# Side-chain substitutions in a minibinder against 3-oxoacyl-[acyl-carrier-protein] reductase

The target was 3-oxoacyl-[acyl-carrier-protein] reductase.

Target sequence: MSAANRLPPSSGNNQQTGLHRPAQSFDYRKKGKNMSTQDLSGKIALVTGASRGIGAAIADTLAAAGAKVIGTATSESGAAAISERLAQWGGEGRVLNSAEPETVENLIADIEKTFGKLDILVNNAGITRDNLLMRMKEEEWDDIMQVNLKSVFRASKAVLRGMMKQRAGRIINITSVVGVMGNAGQTNYAAAKAGLIGFSKSMAREVGSRGITVNCVAPGFIDTDMTRALPEETRQAFTAQTALGRFGDAQDIADAVLFLASDQAKYITGQTLHVNGGMLMP

Starting binder sequence: SDADDALDDEENAAHDKKSEAYLAPLLKGVPEEIKKLLPEALREIRKVIYDYDREERRARRRR

A model of the two together, with the target as the first chain:
């Protein structure tokens, strides 16, 4: 029996009917093309801060969905590791020091020269480096947040002409991970989040008529090497704040980013997707 | 170019006021240095849009 619809249509989902599909999400249906709206084939994506944690999960998830992904690290060894990891999808690593003037603008110009366009910008660097945020004093936090916000502004500006020419684009801003520095950390988290969300809303209004969407993803407590190293009592205090009773995974953030990067999100702009296990319900 | 700058300044003032209205409720408690960044960043975004549109209009008129 070879009826055409015995196998449910695949949308890149390995969970249909519990039937296992190989990781090579193949095009069995050469005669009936798979029209998944989360298929990023032909898209060029830049993910800043892609060495590990949330950024690595984002880069890998977009690449597995068909995008050519450029992921950044602050070191040559980090960039090389990203290149090795993304090679299976045709992606690559690049060095980016977001604290240096013009470095992000130069990188974006080079991507556009080399690959012809840039469709998806994920701003993740600096704000989501878990070990840096978890260990900071309050004053250092403010300085880092200011630098990271400026980097997001510069990158968003730098992609704009190309996206306007294409009349298409996705800018996705990852807000800072929830701080662990008590009340002061929560205040700084709210301030950084508000700044980035305010920028994203305002830019969305400016560029929406050009087919460009600008959205945020706001993570809650995410299970990373840094949070795994915390005392068990501290970990339990964090999970008690969530309705789901657990830390999220980096993949939970990556899945939200994939959705916002896809055609399914073409009517979503100026919004913030809160992926936090019910820790915060704005 | 100075005339273009003058028009940009008036337009920027309008965008600053519009941006302030959207941001004010969200920015309570935010350090002033962060608050200052947003109008400046949005002004730069608007200039890219303005320059692009002007170049497109000029290209069309030459046809």
């Amino acid at each position: 029996m070879s009826a055409a619809n015995r196998l449910p249509p695949s949308s890149g989902n390995n969970q249909q009917t519990g039937l296992h599909r190989p990781a090579q999400s193949f095009d069995y249906r050469k005669k009936g093309k798979n029209m998944s709206t989360q298929d990023l084939s032909g898209k060029i994506a830049l993910v800043t801060g892609a060495s590990r944690g949330i950024g690595a999960a984002i880069a890998d998830t977009l690449a597995a969905a068909g995008a050519k992904v450029i992921g950044t690290a602050t070191s040559e060894s980090g960039a090389a590791a990203i290149s090795e990891r993304l090679a299976q999808w045709g992606g690559e690593g690049r060095v980016l020091n977001s604290a240096e003037p013009e470095t992000v603008e130069n990188l974006i110009a080079d991507i556009e020269k080399t690959f012809g366009k840039l469709d998806i910008l994920v701003n993740n660097a600096g704000i989501t480096r878990d070990n840096l945020l978890m260990r900071m004093k309050e004053e250092e936090w403010d300085d880092i947040m200011q630098v990271n916000l400026k980097s997001v502004f510069r990158a968003s500006k730098a992609v704009l002409r190309g996206m306007m020419k294409q009349r298409a684009g996705r800018i996705i801003n990852i807000t800072s991970v929830v701080g662990v520095m008590g009340n002061a950390g929560q205040t700084n988290y709210a301030a950084a989040k508000a700044g980035l969300i305010g920028f994203s809303k305002s830019m969305a209004r400016e560029v929406g008529s050009r087919g460009i969407t600008v959205n945020c993803v706001a993570p809650g407590f995410i299970d990373t090497d840094m949070t795994r190293a915390l005392p068990e009592e501290t970990r339990q205090a964090f999970t008690a704040q969530t309705a789901l009773g657990r830390f999220g995974d980096a993949q939970d953030i990556a899945d939200a980013v994939l959705f916002l990067a896809s055609d399914q999100a073409k009517y979503i702009t100026g919004q913030t997707l809160h992926v936090n296990g019910g820790m915060l319900m704005p | 170019s100075d005339a273009d700058d003058a028009l940009d300044d008036e337009e920027n003032a309008a965008h600053d006021k519009k941006s302030e209205a959207y941001l004010a409720p969200l920015l309570k408690g935010v350090p002033e240095e962060i608050k200052k960044l947003l109008p400046e960043a949005l002004r730069e975004i608007r200039k890219v849009i303005y320059d692009y549109d002007r170049e497109e209009r000029r290209a069309r008129r030459r046809r």

All structures and substitution effects described here were inferred from computational predictions, not measured.

## 1. Leu42Glu

The first variant, Leu42Glu in helix 2 of the binder, was predicted to destabilize the complex severely. The leucine had rested against target Phe199 and Ser202, whereas with glutamate the binder could not be placed reliably. Burying a charge beside an aromatic ring was probably too costly. The starting design remained the parent, the best design so far and the basis of the next variant.

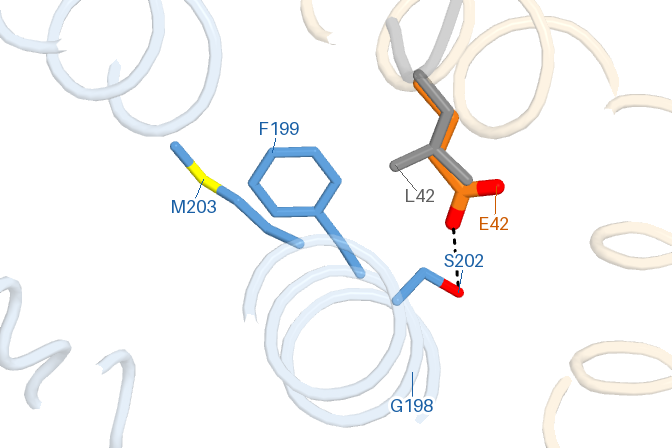
Leu42Glu, with the old side chain in gray, the new one in orange, and target Gly198, Phe199, Ser202 and Met203 in blue. Here and below, any dashes link polar atoms that lie close in one sampled model; the text follows the consensus of the predictions, so the two can differ.

## 2. Leu37Phe

Leu37Phe, also in helix 2, was expected to enhance affinity. Both side chains touched target Lys150 and Phe153, but phenylalanine exchanged a contact with Gln146 for one with Leu149. Target Phe153 also gained binder Glu44 and Ile45 as partners while losing Leu38. The larger ring may have covered this nonpolar patch more fully. This variant became the parent.

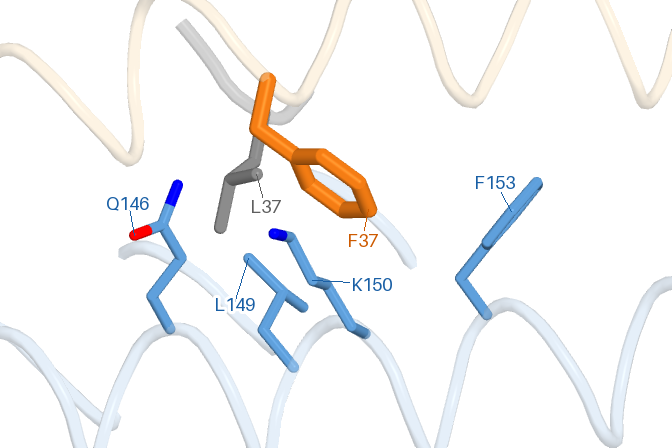
Leu37Phe beside target Gln146, Leu149, Lys150 and Phe153.

## 3. Tyr52Phe

Farther along helix 2, Tyr52Phe was predicted to boost binding greatly. Tyrosine had lain against target Arg161 and Met164, while phenylalanine lay against Met164 and Lys165. Without its hydroxyl, the ring may have better suited the methionine and the hydrocarbon part of the lysine.

Elsewhere, binder His15 gained a hydrogen bond to target Glu206 as binder Arg46 lost its salt bridge to that residue. Binder Tyr22 and Leu42 also reached target Ser202 and Met203, respectively, so the benefit may not have been purely local. The substitution was carried forward.

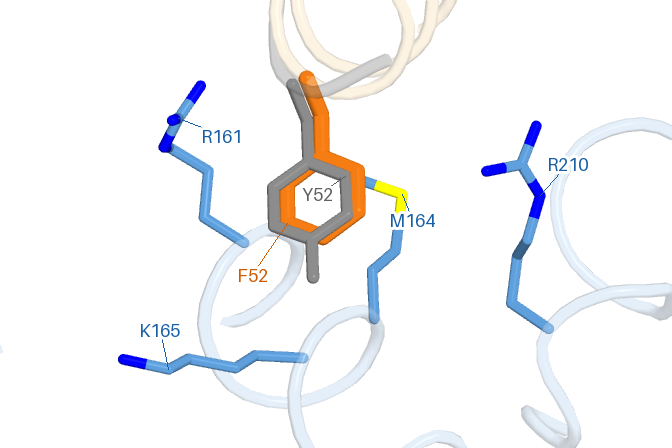
Tyr52Phe with target Arg161, Met164, Lys165 and Arg210.

## 4. Ala41Gly

Ala41Gly, within helix 2, was predicted to be strongly deleterious. The alanine methyl group had met target Phe153, which glycine only grazed. Other packing disappeared, including that of binder Ile34 against target Leu149, although binder Arg46 regained its salt bridge. Glycine probably both left a gap and weakened the helix by making the backbone more flexible. The parent kept alanine.

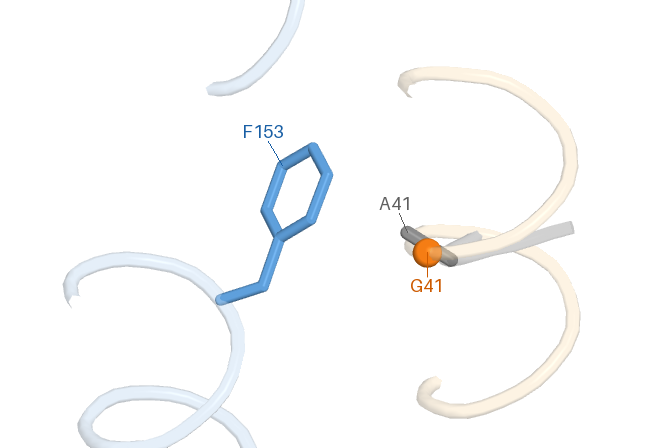
Ala41Gly next to target Phe153.

## 5. Ile34Leu

Near the start of helix 2, Ile34Leu was expected to reduce affinity sharply. Leucine preserved the contact with target Leu149 and added Gln146, but binder Tyr22, Leu26 and Leu38 lost contact with target Lys201, Gly198 and Gly195, respectively. Because the two side chains are isomers, the likely cause was shape: moving the branch point may have disturbed the seating of other residues. Isoleucine was retained.

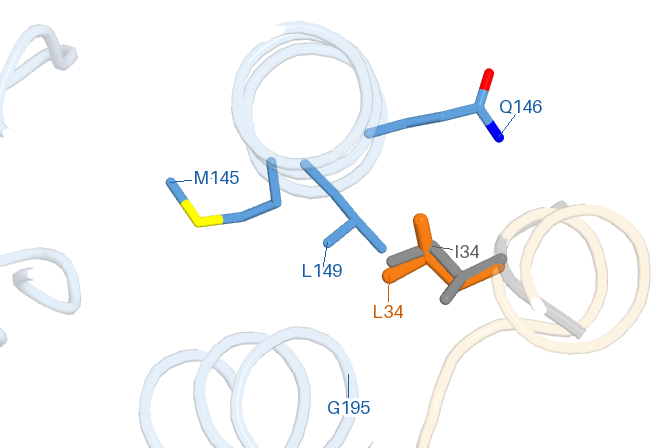
Ile34Leu among target Met145, Gln146, Leu149 and Gly195.

## 6. Leu42Phe

Leu42Phe in helix 2 was predicted to be neutral. The ring kept leucine's contacts with target Phe199, Ser202 and Met203 and extended to Glu206, while binder Leu38 parted from target Gly195. Taken with Leu42Glu, this suggested that the site needed a nonpolar side chain but gained nothing from extra bulk. The parent was unchanged.

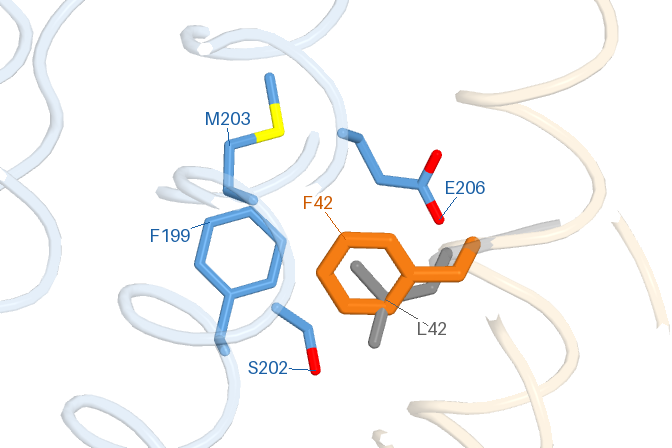
Leu42Phe with target Phe199, Ser202, Met203 and Glu206.

## 7. Pro31Leu

In the loop between the binder's helices, Pro31Leu was predicted to be very harmful. Proline had sat against target Ala191, whereas leucine scarcely reached Ala194, and the binder shifted position. New contacts formed, such as binder Val30 with target Trp141, but binder His15 and Ser19 lost their hydrogen bonds to target Glu206. Proline's rigidity may have held the loop in a shape that aligned both helices. The variant was discarded.

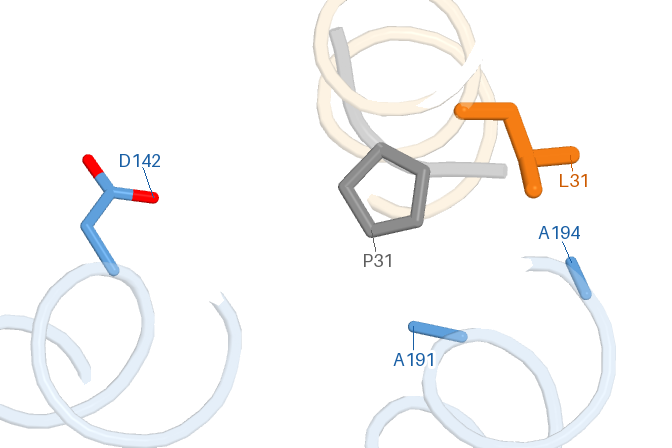
Pro31Leu near target Asp142, Ala191 and Ala194.

## 8. Tyr22Phe

Tyr22Phe in helix 1 was predicted to be harmless, though no improvement. Either ring contacted target Lys201, Ser202 and Arg205, which implied that the hydroxyl contributed little. Binder Leu42 and Glu44 lost their packing against target Met203 and Lys157, respectively, without evident cost. Tyrosine stayed in the parent.

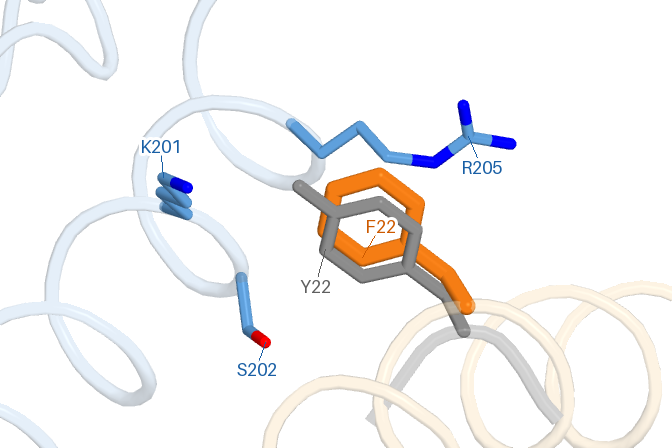
Tyr22Phe alongside target Lys201, Ser202 and Arg205.

## 9. Ser19Asn

The helix 1 substitution Ser19Asn was predicted to diminish binding substantially. Serine had formed a hydrogen bond to target Glu206, but asparagine found no lasting partner, and the bond from binder His15 to the same glutamate also vanished. Gains elsewhere, including a salt bridge from binder Arg46 to that glutamate, did not compensate. The longer amide probably could not reproduce the geometry of the short hydroxyl. Serine was kept.

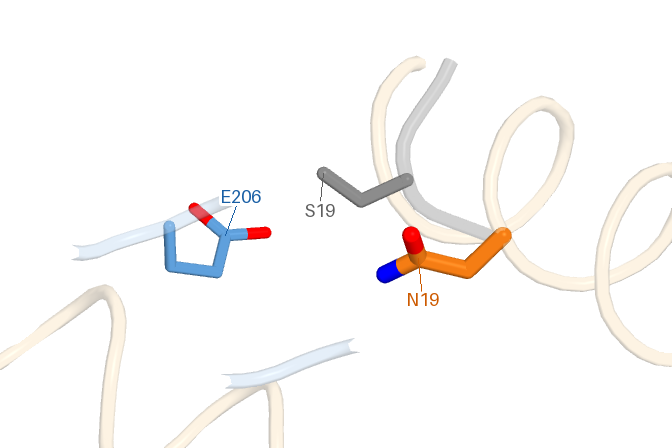
Ser19Asn and target Glu206.

## 10. Asp53Trp

Late in helix 2, Asp53Trp was predicted to destabilize the complex greatly. Aspartate had formed a salt bridge with Arg210 in a target loop, and the variant yielded no dependable bound arrangement. Loss of the charge pair, the bulk of the indole, or both could have been responsible. The substitution was not adopted.

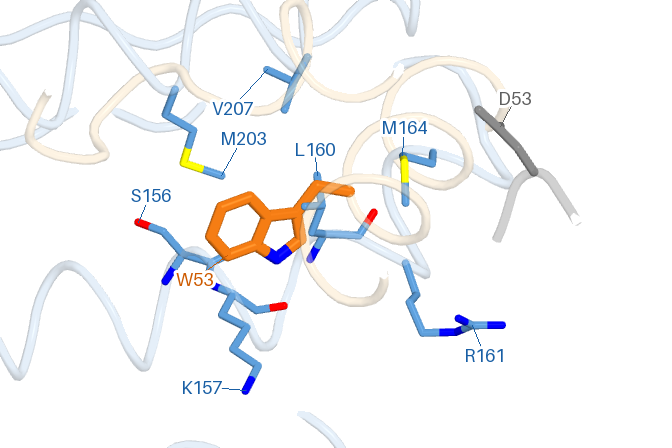
Asp53Trp laid onto the parent's pose, with target residues including Lys157, Leu160, Arg161, Met164 and Val207.

## 11. Val30Leu/Leu38Val

Val30Leu/Leu38Val, which altered the loop and helix 2 together, was predicted to be beneficial. Binder Val30 had touched target Ala194, and the longer leucine reached Ala191 as well. At binder position 38, the shorter valine kept target Phe199 but gave up Gly195. Binder Ile34 also gained target Met145, and binder Ala41 gained target Phe199.

Redistributing nonpolar bulk may have let the binder settle more closely, but neither substitution was tested alone, so neither could be credited separately. Both passed into the new parent.

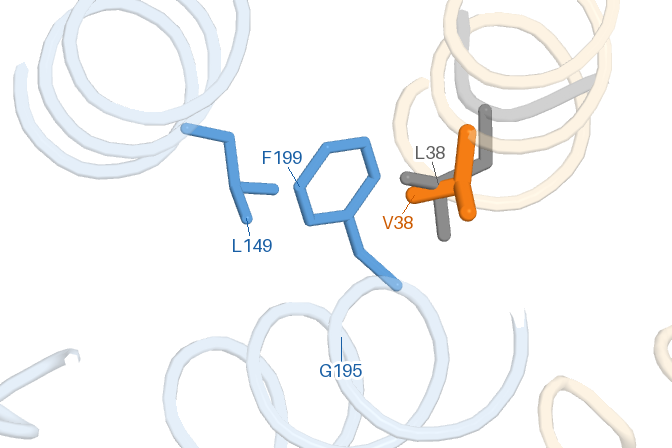
Leu38Val with target Leu149, Gly195 and Phe199.

## 12. Tyr22Trp

Tyr22Trp in helix 1 was expected to leave affinity about the same. In this parent, tyrosine contacted target Lys201 and Arg205, and tryptophan added Ser202. Binder Leu23 replaced Leu26 against target Gly198. The site appeared to accept different aromatic rings, perhaps because each could lie along the long lysine and arginine side chains. The parent was retained.

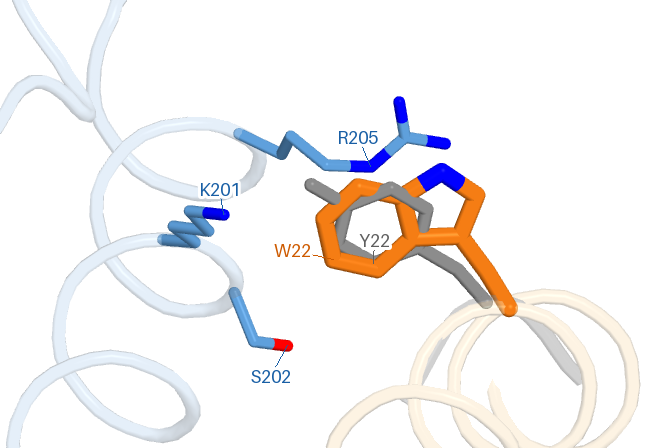
Tyr22Trp beside target Lys201, Ser202 and Arg205.

## 13. Arg46Leu

In helix 2, Arg46Leu was predicted to diminish binding. Leucine still touched target Glu206, as arginine had, but binder Leu42 lost target Phe199 and Met203, among other rearrangements. Although arginine made no salt bridge in this parent, its positive charge may have suited the neighborhood of the glutamate better than a hydrocarbon did. Arginine was kept.

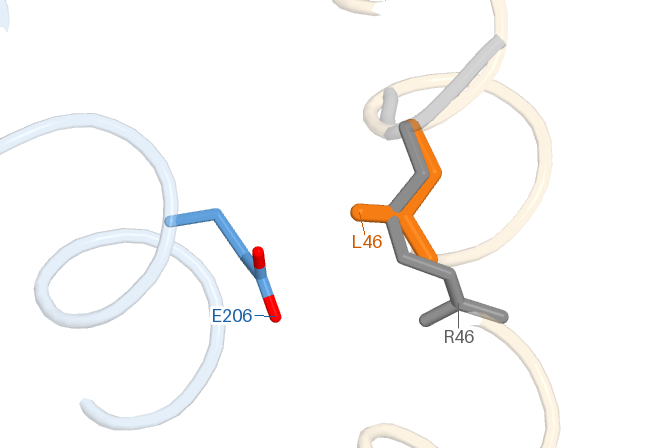
Arg46Leu next to target Glu206.

## 14. Tyr22Trp/Arg46Leu

Tyr22Trp/Arg46Leu, with one substitution in each helix, was predicted to be highly deleterious. In the parent, the tyrosine had met target Lys201 and Arg205, and the arginine had met target Glu206. The variant's placement was too uncertain for contacts to explain the result. The loss exceeded that from Arg46Leu alone, suggesting that tolerance of tryptophan depended on the rest of the interface. The pair was rejected.

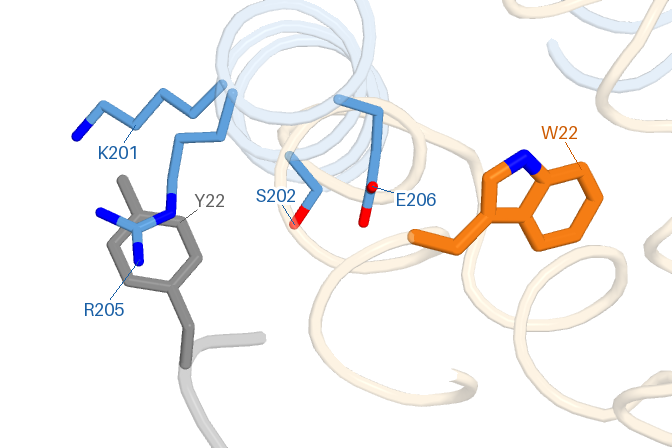
Tyr22Trp in the double variant, laid onto the parent's pose, with target Lys201, Ser202, Arg205 and Glu206.

## 15. Leu42Phe/Arg46Leu

Leu42Phe/Arg46Leu, on adjacent turns of helix 2, was expected to reduce affinity. Phenylalanine again added target Glu206 to its contacts with Phe199, Ser202 and Met203, and binder Leu46 still touched that glutamate. However, binder Ser19 lost its hydrogen bond there, and binder Val38 and Ala41 left target Phe199. The outcome resembled that of Arg46Leu alone, so the ring apparently offered no rescue. The parent stood.

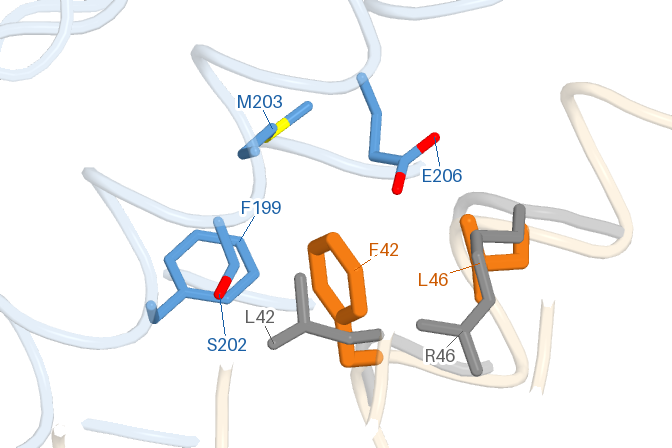
Leu42Phe/Arg46Leu with target Phe199, Ser202, Met203 and Glu206.

## 16. Asp4Ala

Near the beginning of helix 1, Asp4Ala was predicted to be neutral. Neither aspartate nor alanine made persistent contact with the target, consistent with a position outside the interface. The substitution was not carried forward.

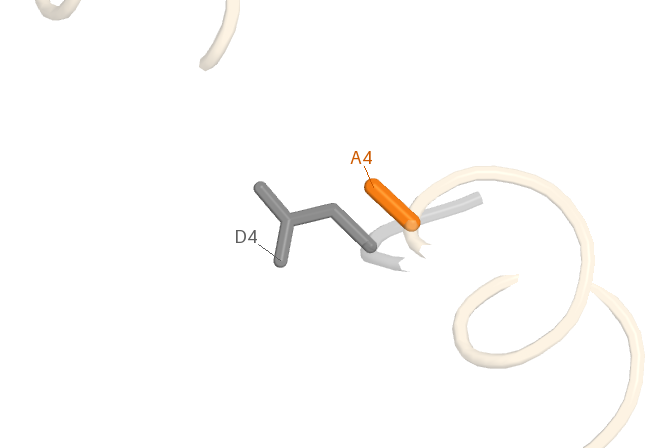
Asp4Ala, with no target residue close enough to be drawn.

## The final design and what the predictions favor

The best design was variant 11, which carried Val30Leu/Leu37Phe/Leu38Val/Tyr52Phe relative to the start. It was predicted to form a far more stable complex than the starting design, and its interface was modelled with confidence.

Final binder sequence: SDADDALDDEENAAHDKKSEAYLAPLLKGLPEEIKKFVPEALREIRKVIYDFDREERRARRRR

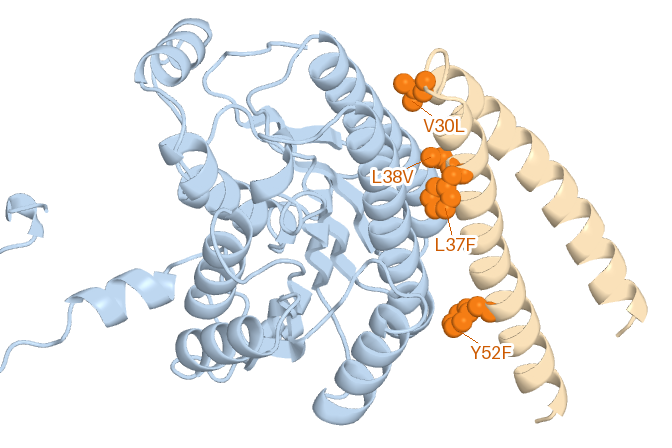
The whole final complex, with the target in pale blue, the binder in pale orange and the side chains that differ from the start as orange spheres.

The predictions favored a nonpolar face on binder helix 2. Ile34, Phe37, Val38, Ala41, Leu42 and Ile45 covered the target surface around Leu149, Phe153, Phe199 and Met203, while binder Val48, Ile49 and Phe52 extended this face over target Leu160 and Met164. Phenylalanine was preferred to leucine at position 37 and especially to tyrosine at 52. Position 34 favored isoleucine over leucine, whereas 42 accepted leucine or phenylalanine. In the loop, proline was favored at 31, and leucine at 30 was supported as a pair with valine at 38.

Around this core, the predictions favored an aromatic ring at binder position 22 and polar partners for the target's charges. Binder His15, Ser19 and Arg46 surrounded target Glu206, and binder Asp53 paired with target Arg210. Binder Glu44 and Glu55 formed modelled salt bridges with target Lys157 and Arg161, although, like His15, they were never varied.

The changes to avoid, according to the predictions, were a negative charge at binder position 42, glycine at 41, asparagine at 19, tryptophan at 53 and leucine at 31, 34 or 46.